Nanobody Replacements Against a Carrier Domain-Containing Protein

The target is a carrier domain-containing protein, or possibly one domain of it, and the site is a mostly helical patch with an adjoining loop.

Target sequence: MERNEVLEQLQGIFRSVLNEPELQLNFDMSTNDIDNWDSITNMTIISEIESRYGIHFKMRDIIKSKNVGDMCDVIIRNS

Starting nanobody sequence: QLQLQESGPGLVKPSETLSLTCTVSGGSIIEILYSWGWIRQPPGKGLEWIGHIEFIVKTKYNPSLENRVTISVDTSKNQFSLKLSSVTAADTAVYYCARNGVRRRSPLDFDYRGQGTLVTVSS

Numbering runs sequentially along each chain and follows no antibody scheme. The target offers polar groups from Thr31 to Ser39, including acidic Asp38, and hydrophobic surface at Ile40, Met43, Met59 and Ile63. All structures and binding outcomes here are computed predictions, not measurements. Each nanobody mutant is made from and compared with the baseline, the best design so far.

Problem: Does Arg103→His give the target a stronger partner than the starting baseline?

Solution: No, a far weaker one is predicted. Arg103, in CDR3, forms a salt bridge with target Asp38 and rests against target Ile40. With histidine, no reliable binding arrangement emerges. A shorter, mostly neutral side chain may be unable to replace that charge pair in this background.

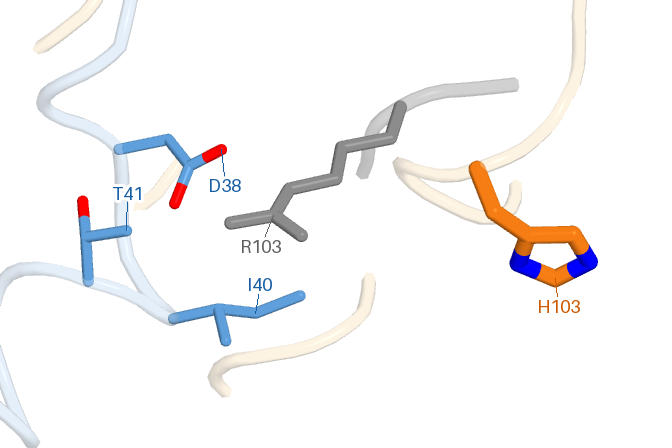
Arg103→His is overlaid on the baseline pose, with the old side chain gray, the new one orange, and target Asp38, Ile40 and Thr41 blue. In every panel, a dashed line is a polar contact in that particular model; the discussion ignores those that don't recur across predictions.

Problem: If Ile32→Asn/Glu54→Asn is the only difference from the baseline, does binding remain the same?

Solution: No, predicted binding falls sharply. Ile32, in CDR1, lies against target Ser39 and Met43, while Glu54, in CDR2, hydrogen bonds to that serine's backbone and side chain. The mutant cannot be placed with confidence. Losing hydrophobic surface, a charged hydrogen bond acceptor, or both could be responsible.

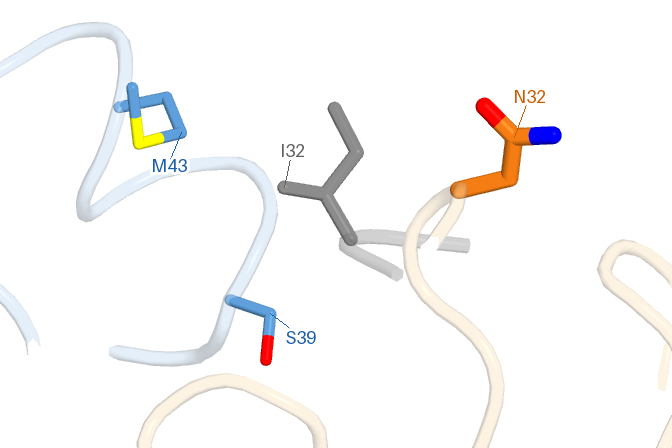
Ile32→Asn is overlaid on the baseline pose beside target Ser39 and Met43.

Problem: Does Ile30→Tyr leave the nanobody binding any differently from the baseline?

Solution: Yes, more weakly, according to the prediction. Ile30, in CDR1, packs against target Met59, whereas tyrosine only grazes it. The larger, flat ring probably fits this spot less well than a branched aliphatic chain.

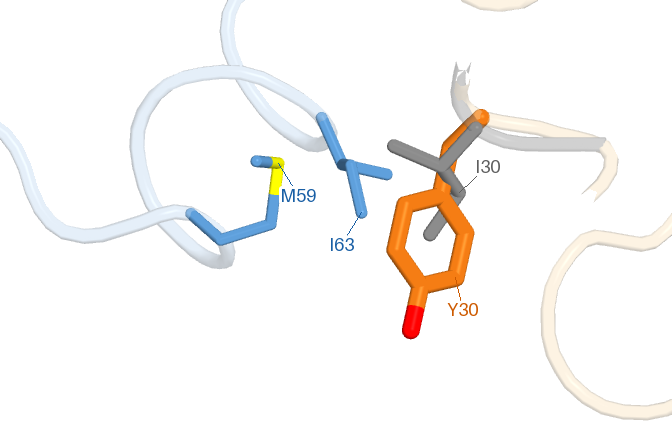
Ile30→Tyr is shown with target Met59 and Ile63.

Problem: Does Ile56→Leu help, hurt, or make no difference?

Solution: It hurts predicted binding greatly. Ile56, in CDR2, nestles among target Thr31, Asp38, Ser39 and Asn42, and leucine yields no dependable complex. The two side chains share their size and hydrophobic character but branch at different carbons, which suggests that shape matters here.

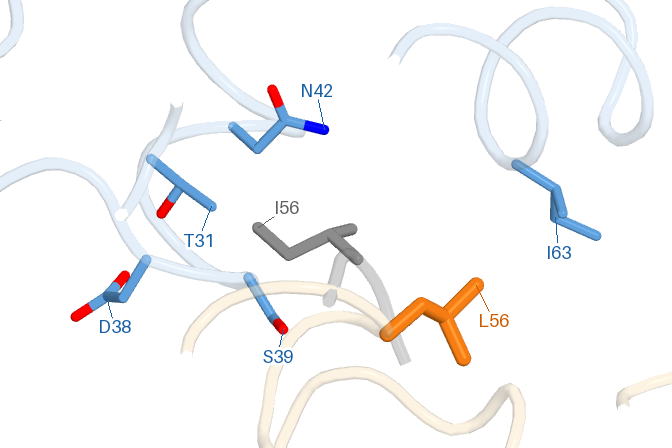
Ile56→Leu is overlaid on the baseline pose among target Thr31, Asp38, Ser39, Asn42 and Ile63.

Problem: Can you tell whether Ile56→Asn/Val57→Ser gives the target a stronger partner?

Solution: It gives a much weaker one in the prediction. In the baseline, Ile56 supplies packing and neighboring Val57 bonds through its backbone to target Asn32. The mutant's placement is uncertain. Serine retains the backbone groups, so suspicion falls on position 56, although the pair does not separate the effects.

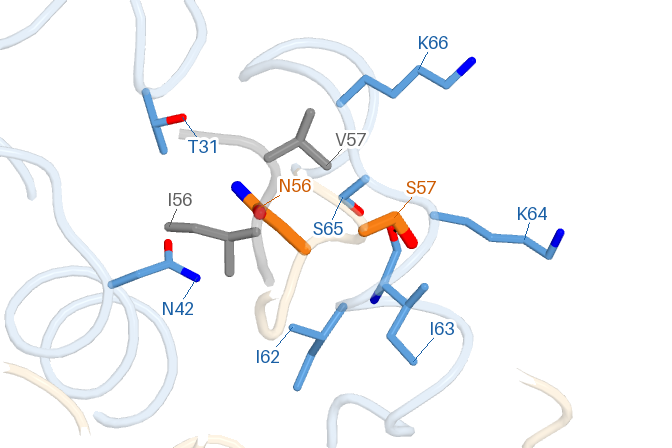
Ile56→Asn/Val57→Ser is shown with target residues including Thr31, Asn42, Ile62 and Ile63.

Problem: With Glu54→Asp as the only change, does binding stay the same?

Solution: No, it is predicted to increase. Aspartate keeps the hydrogen bonds to target Ser39 and also packs against it. Elsewhere, binder Ile30 reaches target Ile63, binder Ile32 shifts its packing from target Ser39 to Ile40, and binder Lys58 gains a bond to the backbone of target Asp35, while binder Ile56 leaves target Thr31. An acid shorter by one carbon may let the surfaces settle closer together. This mutant becomes the baseline.

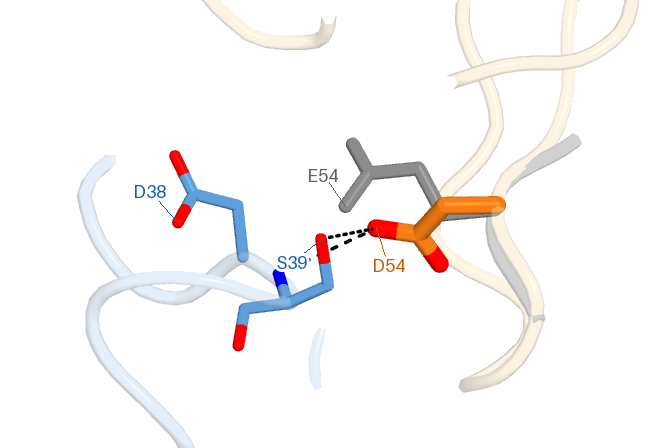
Glu54→Asp is shown with target Asp38 and Ser39.

Problem: Does Arg103→His/Ser106→Asp make the nanobody bind any differently from this baseline?

Solution: Yes, it is expected to bind more strongly. His103 exchanges the salt bridge to target Asp38 for a hydrogen bond and stays against target Ile40, while binder Lys58 gains contact with target Asn32. Position 106, also in CDR3, makes no lasting target contact before or after. Histidine fares badly in the starting design, so Asp54, Asp106 or both may change how it is accommodated; the contacts do not say which. Both replacements carry forward.

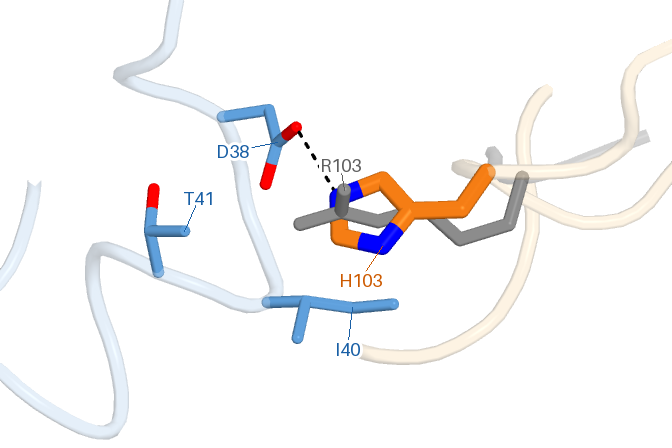
Arg103→His is shown with target Asp38, Ile40 and Thr41.

Problem: How would you rate Ile32→Asp/Tyr34→Phe: helpful, harmful, or neutral?

Solution: Very harmful to predicted binding. Ile32 covers target Ile40 and Met43 and bonds through its backbone to target Ser39, which Tyr34 of CDR1 merely brushes. The mutant finds no convincing position. A charge against hydrophobic surface is a likely cost, though losing the tyrosine hydroxyl may contribute.

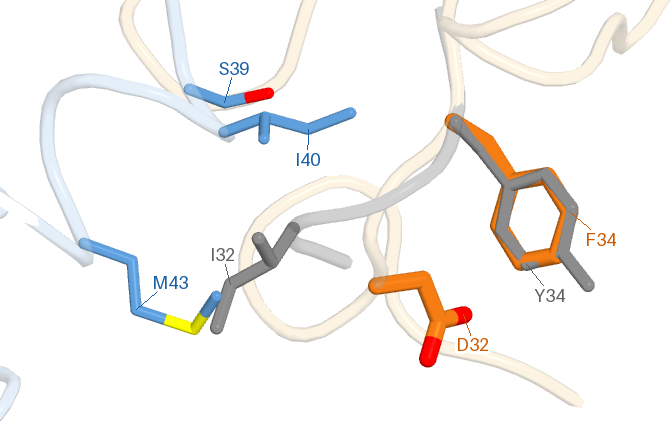
Ile32→Asp/Tyr34→Phe is overlaid on the baseline pose near target Ser39, Ile40 and Met43.

Problem: Does Asp54→Glu/Ile56→Leu offer the target a stronger partner than the baseline?

Solution: No, the modelled partner is far weaker. Asp54 and Ile56 both meet target Ser39, with Ile56 also touching target Asp38 and Asn42, and the mutant gives no trustworthy complex. This agrees with the single replacements, which favor aspartate over glutamate and isoleucine over leucine.

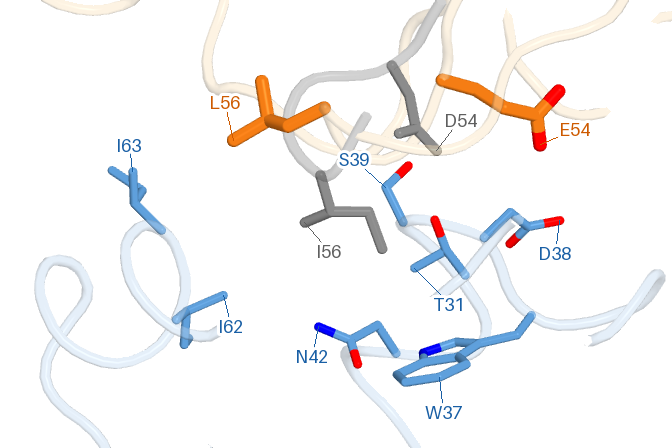
Asp54→Glu/Ile56→Leu is overlaid on the baseline pose with target residues including Asp38, Ser39 and Asn42.

Problem: If Asp54→Phe is the sole difference, is binding unchanged?

Solution: No, computed binding drops steeply. Asp54 hydrogen bonds to the backbone and side chain of target Ser39, whereas phenylalanine leaves the docking unresolved. Its ring cannot make those bonds and is probably too bulky for the space.

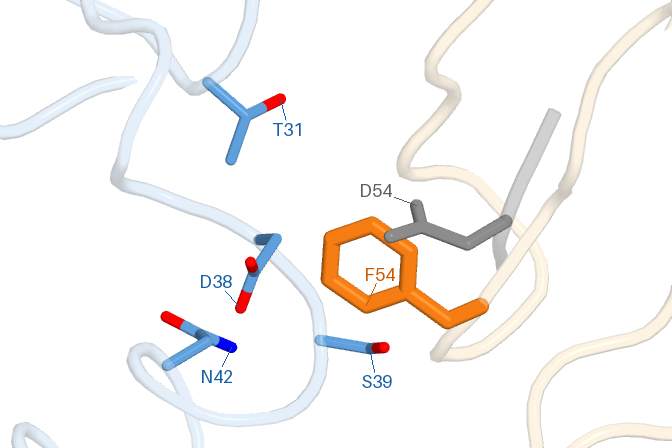
Asp54→Phe is shown with target Thr31, Asp38, Ser39 and Asn42.

Problem: Does Lys58→Pro alter how the nanobody binds?

Solution: Yes, it is predicted to bind far more weakly. Lys58, in CDR2, hydrogen bonds to the target backbone at Thr31, Ile34, Asp35 and Trp37, and lies along target Thr31, Asn32, Trp37 and Asp38. Proline gives no reliable arrangement. An amine on a long chain suits a loop's carbonyl oxygens; proline lacks one and may also distort CDR2.

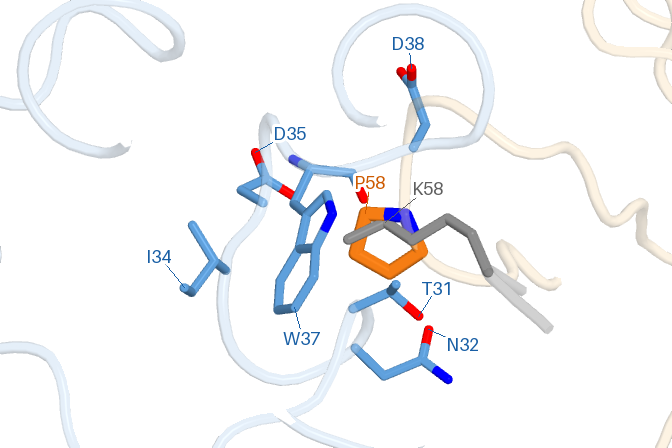
Lys58→Pro is overlaid on the baseline pose with target Thr31, Asn32, Ile34, Asp35, Trp37 and Asp38.

Problem: Is Val57→Gly helpful, harmful, or neutral?

Solution: Helpful, by the prediction. The backbone hydrogen bond to target Asn32 survives removal of the side chain, and binder Phe55 loses contact with target Ile63. These contacts do not explain the gain, though glycine may ease the CDR2 turn. Gly57 joins the baseline.

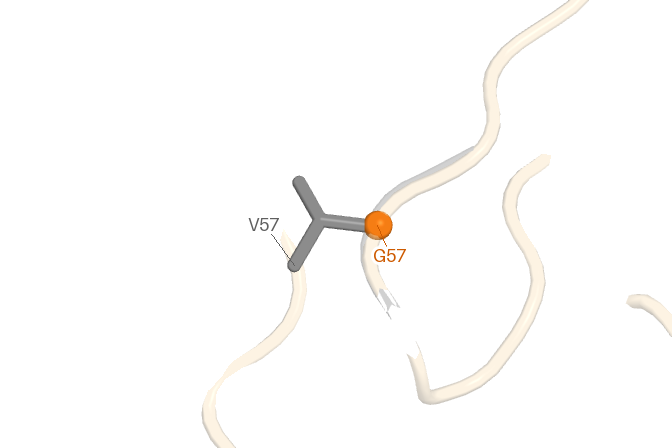
Val57→Gly is shown with no target residue near enough to be drawn.

Problem: Does the target get a stronger partner from Ile32→Tyr/Ile56→Ser?

Solution: No, a much weaker one is expected. Ile32 sits against target Ile40 and Met43, and Ile56 against target Asp38, Ser39 and Asn42. The mutant has no well-defined placement. Tyrosine may crowd one spot and serine underfill the other, but their shares are unknown.

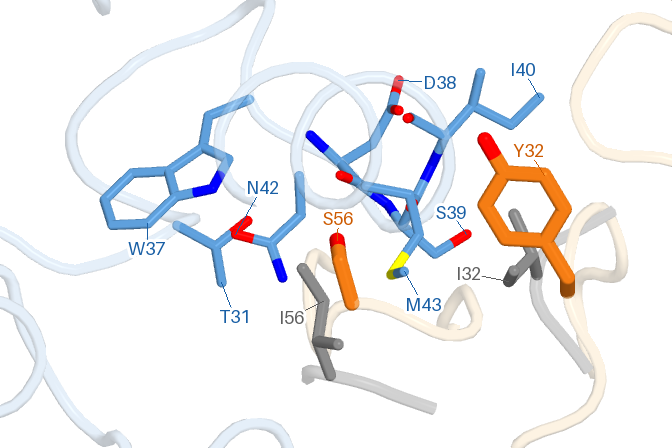
Ile32→Tyr/Ile56→Ser is overlaid on the baseline pose with target residues including Ser39, Ile40, Asn42 and Met43.

Problem: If only Asp54→Trp/His103→Met distinguishes a mutant from the baseline, does binding hold steady?

Solution: No, it decreases greatly in the prediction. Asp54 and His103 hydrogen bond to target Ser39 and Asp38 respectively, and the mutant cannot be docked convincingly. Largely hydrophobic side chains probably serve these polar partners poorly, though either replacement could dominate.

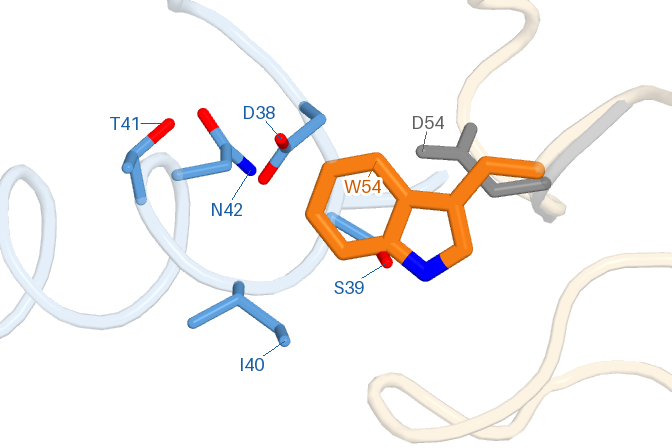
Asp54→Trp is overlaid on the baseline pose beside target Asp38 through Asn42.

Problem: Does Gly57→Asp leave the nanobody binding any differently?

Solution: No, predicted binding is essentially the same. Aspartate keeps the backbone bond to target Asn32 and adds a salt bridge to target Lys66, while binder Phe55 regains target Ile63. An exposed salt bridge may be worth little in water, or may just offset the loss of glycine's flexibility. The baseline keeps Gly57.

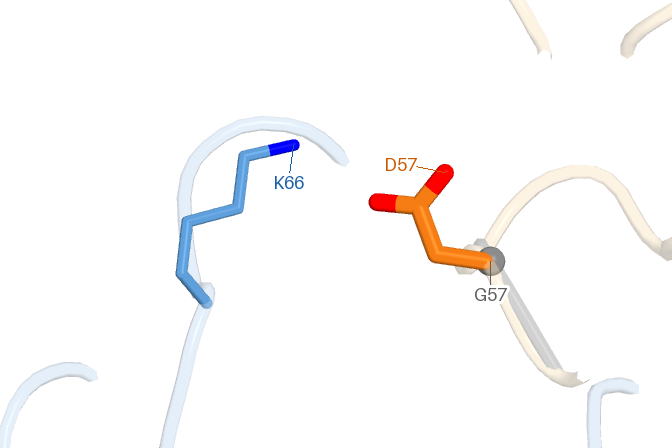
Gly57→Asp is shown with target Lys66.

Problem: Does His103→Tyr help, hurt, or come out neutral?

Solution: It hurts modelled binding severely. Like histidine, tyrosine hydrogen bonds to target Asp38 and packs against it and target Ile40, but binder Ile32 loses contact with that isoleucine. The larger ring may disturb neighboring packing, although the contacts hardly explain so large a loss. His103 stays.

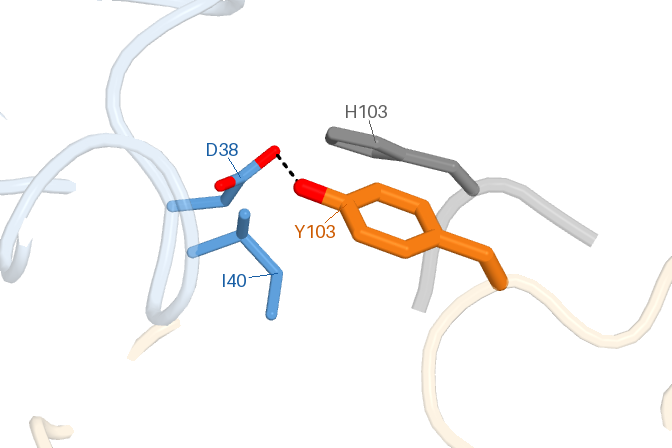
His103→Tyr is shown with target Asp38 and Ile40.

The best design of the series carries Glu54→Asp/Val57→Gly/Arg103→His/Ser106→Asp. It has a confidently modelled interface and is predicted to bind far better than the start.

Its sequence: QLQLQESGPGLVKPSETLSLTCTVSGGSIIEILYSWGWIRQPPGKGLEWIGHIDFIGKTKYNPSLENRVTISVDTSKNQFSLKLSSVTAADTAVYYCARNGVHRRDPLDFDYRGQGTLVTVSS

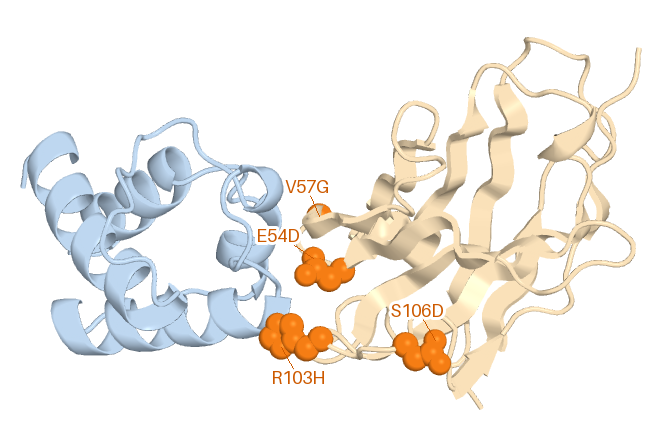
The whole complex is shown with the target pale blue, the nanobody pale orange, and side chains that differ from the start as orange spheres.

What, then, does this target want? The predictions favor a closely fitted CDR2, with a short acid at 54 for target Ser39, isoleucine at 56 against target Asp38, Ser39 and Asn42, and lysine at 58 for the backbone around the target loop. Binder positions 57 and 59 hold target Asn32 through their backbones, and at 57 glycine and aspartate serve about equally.

Around this core, they favor aliphatic side chains on the target's hydrophobic surface. Binder Ile30 meets target Ile63, and binder Ile32 meets target Ile40 and Met43. Binder Leu33 and Val102 also cover target Ile40, though neither is varied here. At 103 they favor a polar partner for target Asp38: histidine when accompanied by Asp54 and Asp106, but arginine in the starting background.

The predictions disfavor tyrosine at binder positions 30 and 103, aromatic bulk at 54, proline at 58, and even so mild a change as leucine at 56. Polar or aromatic replacements at 32 also look best avoided, though that evidence comes only from paired replacements.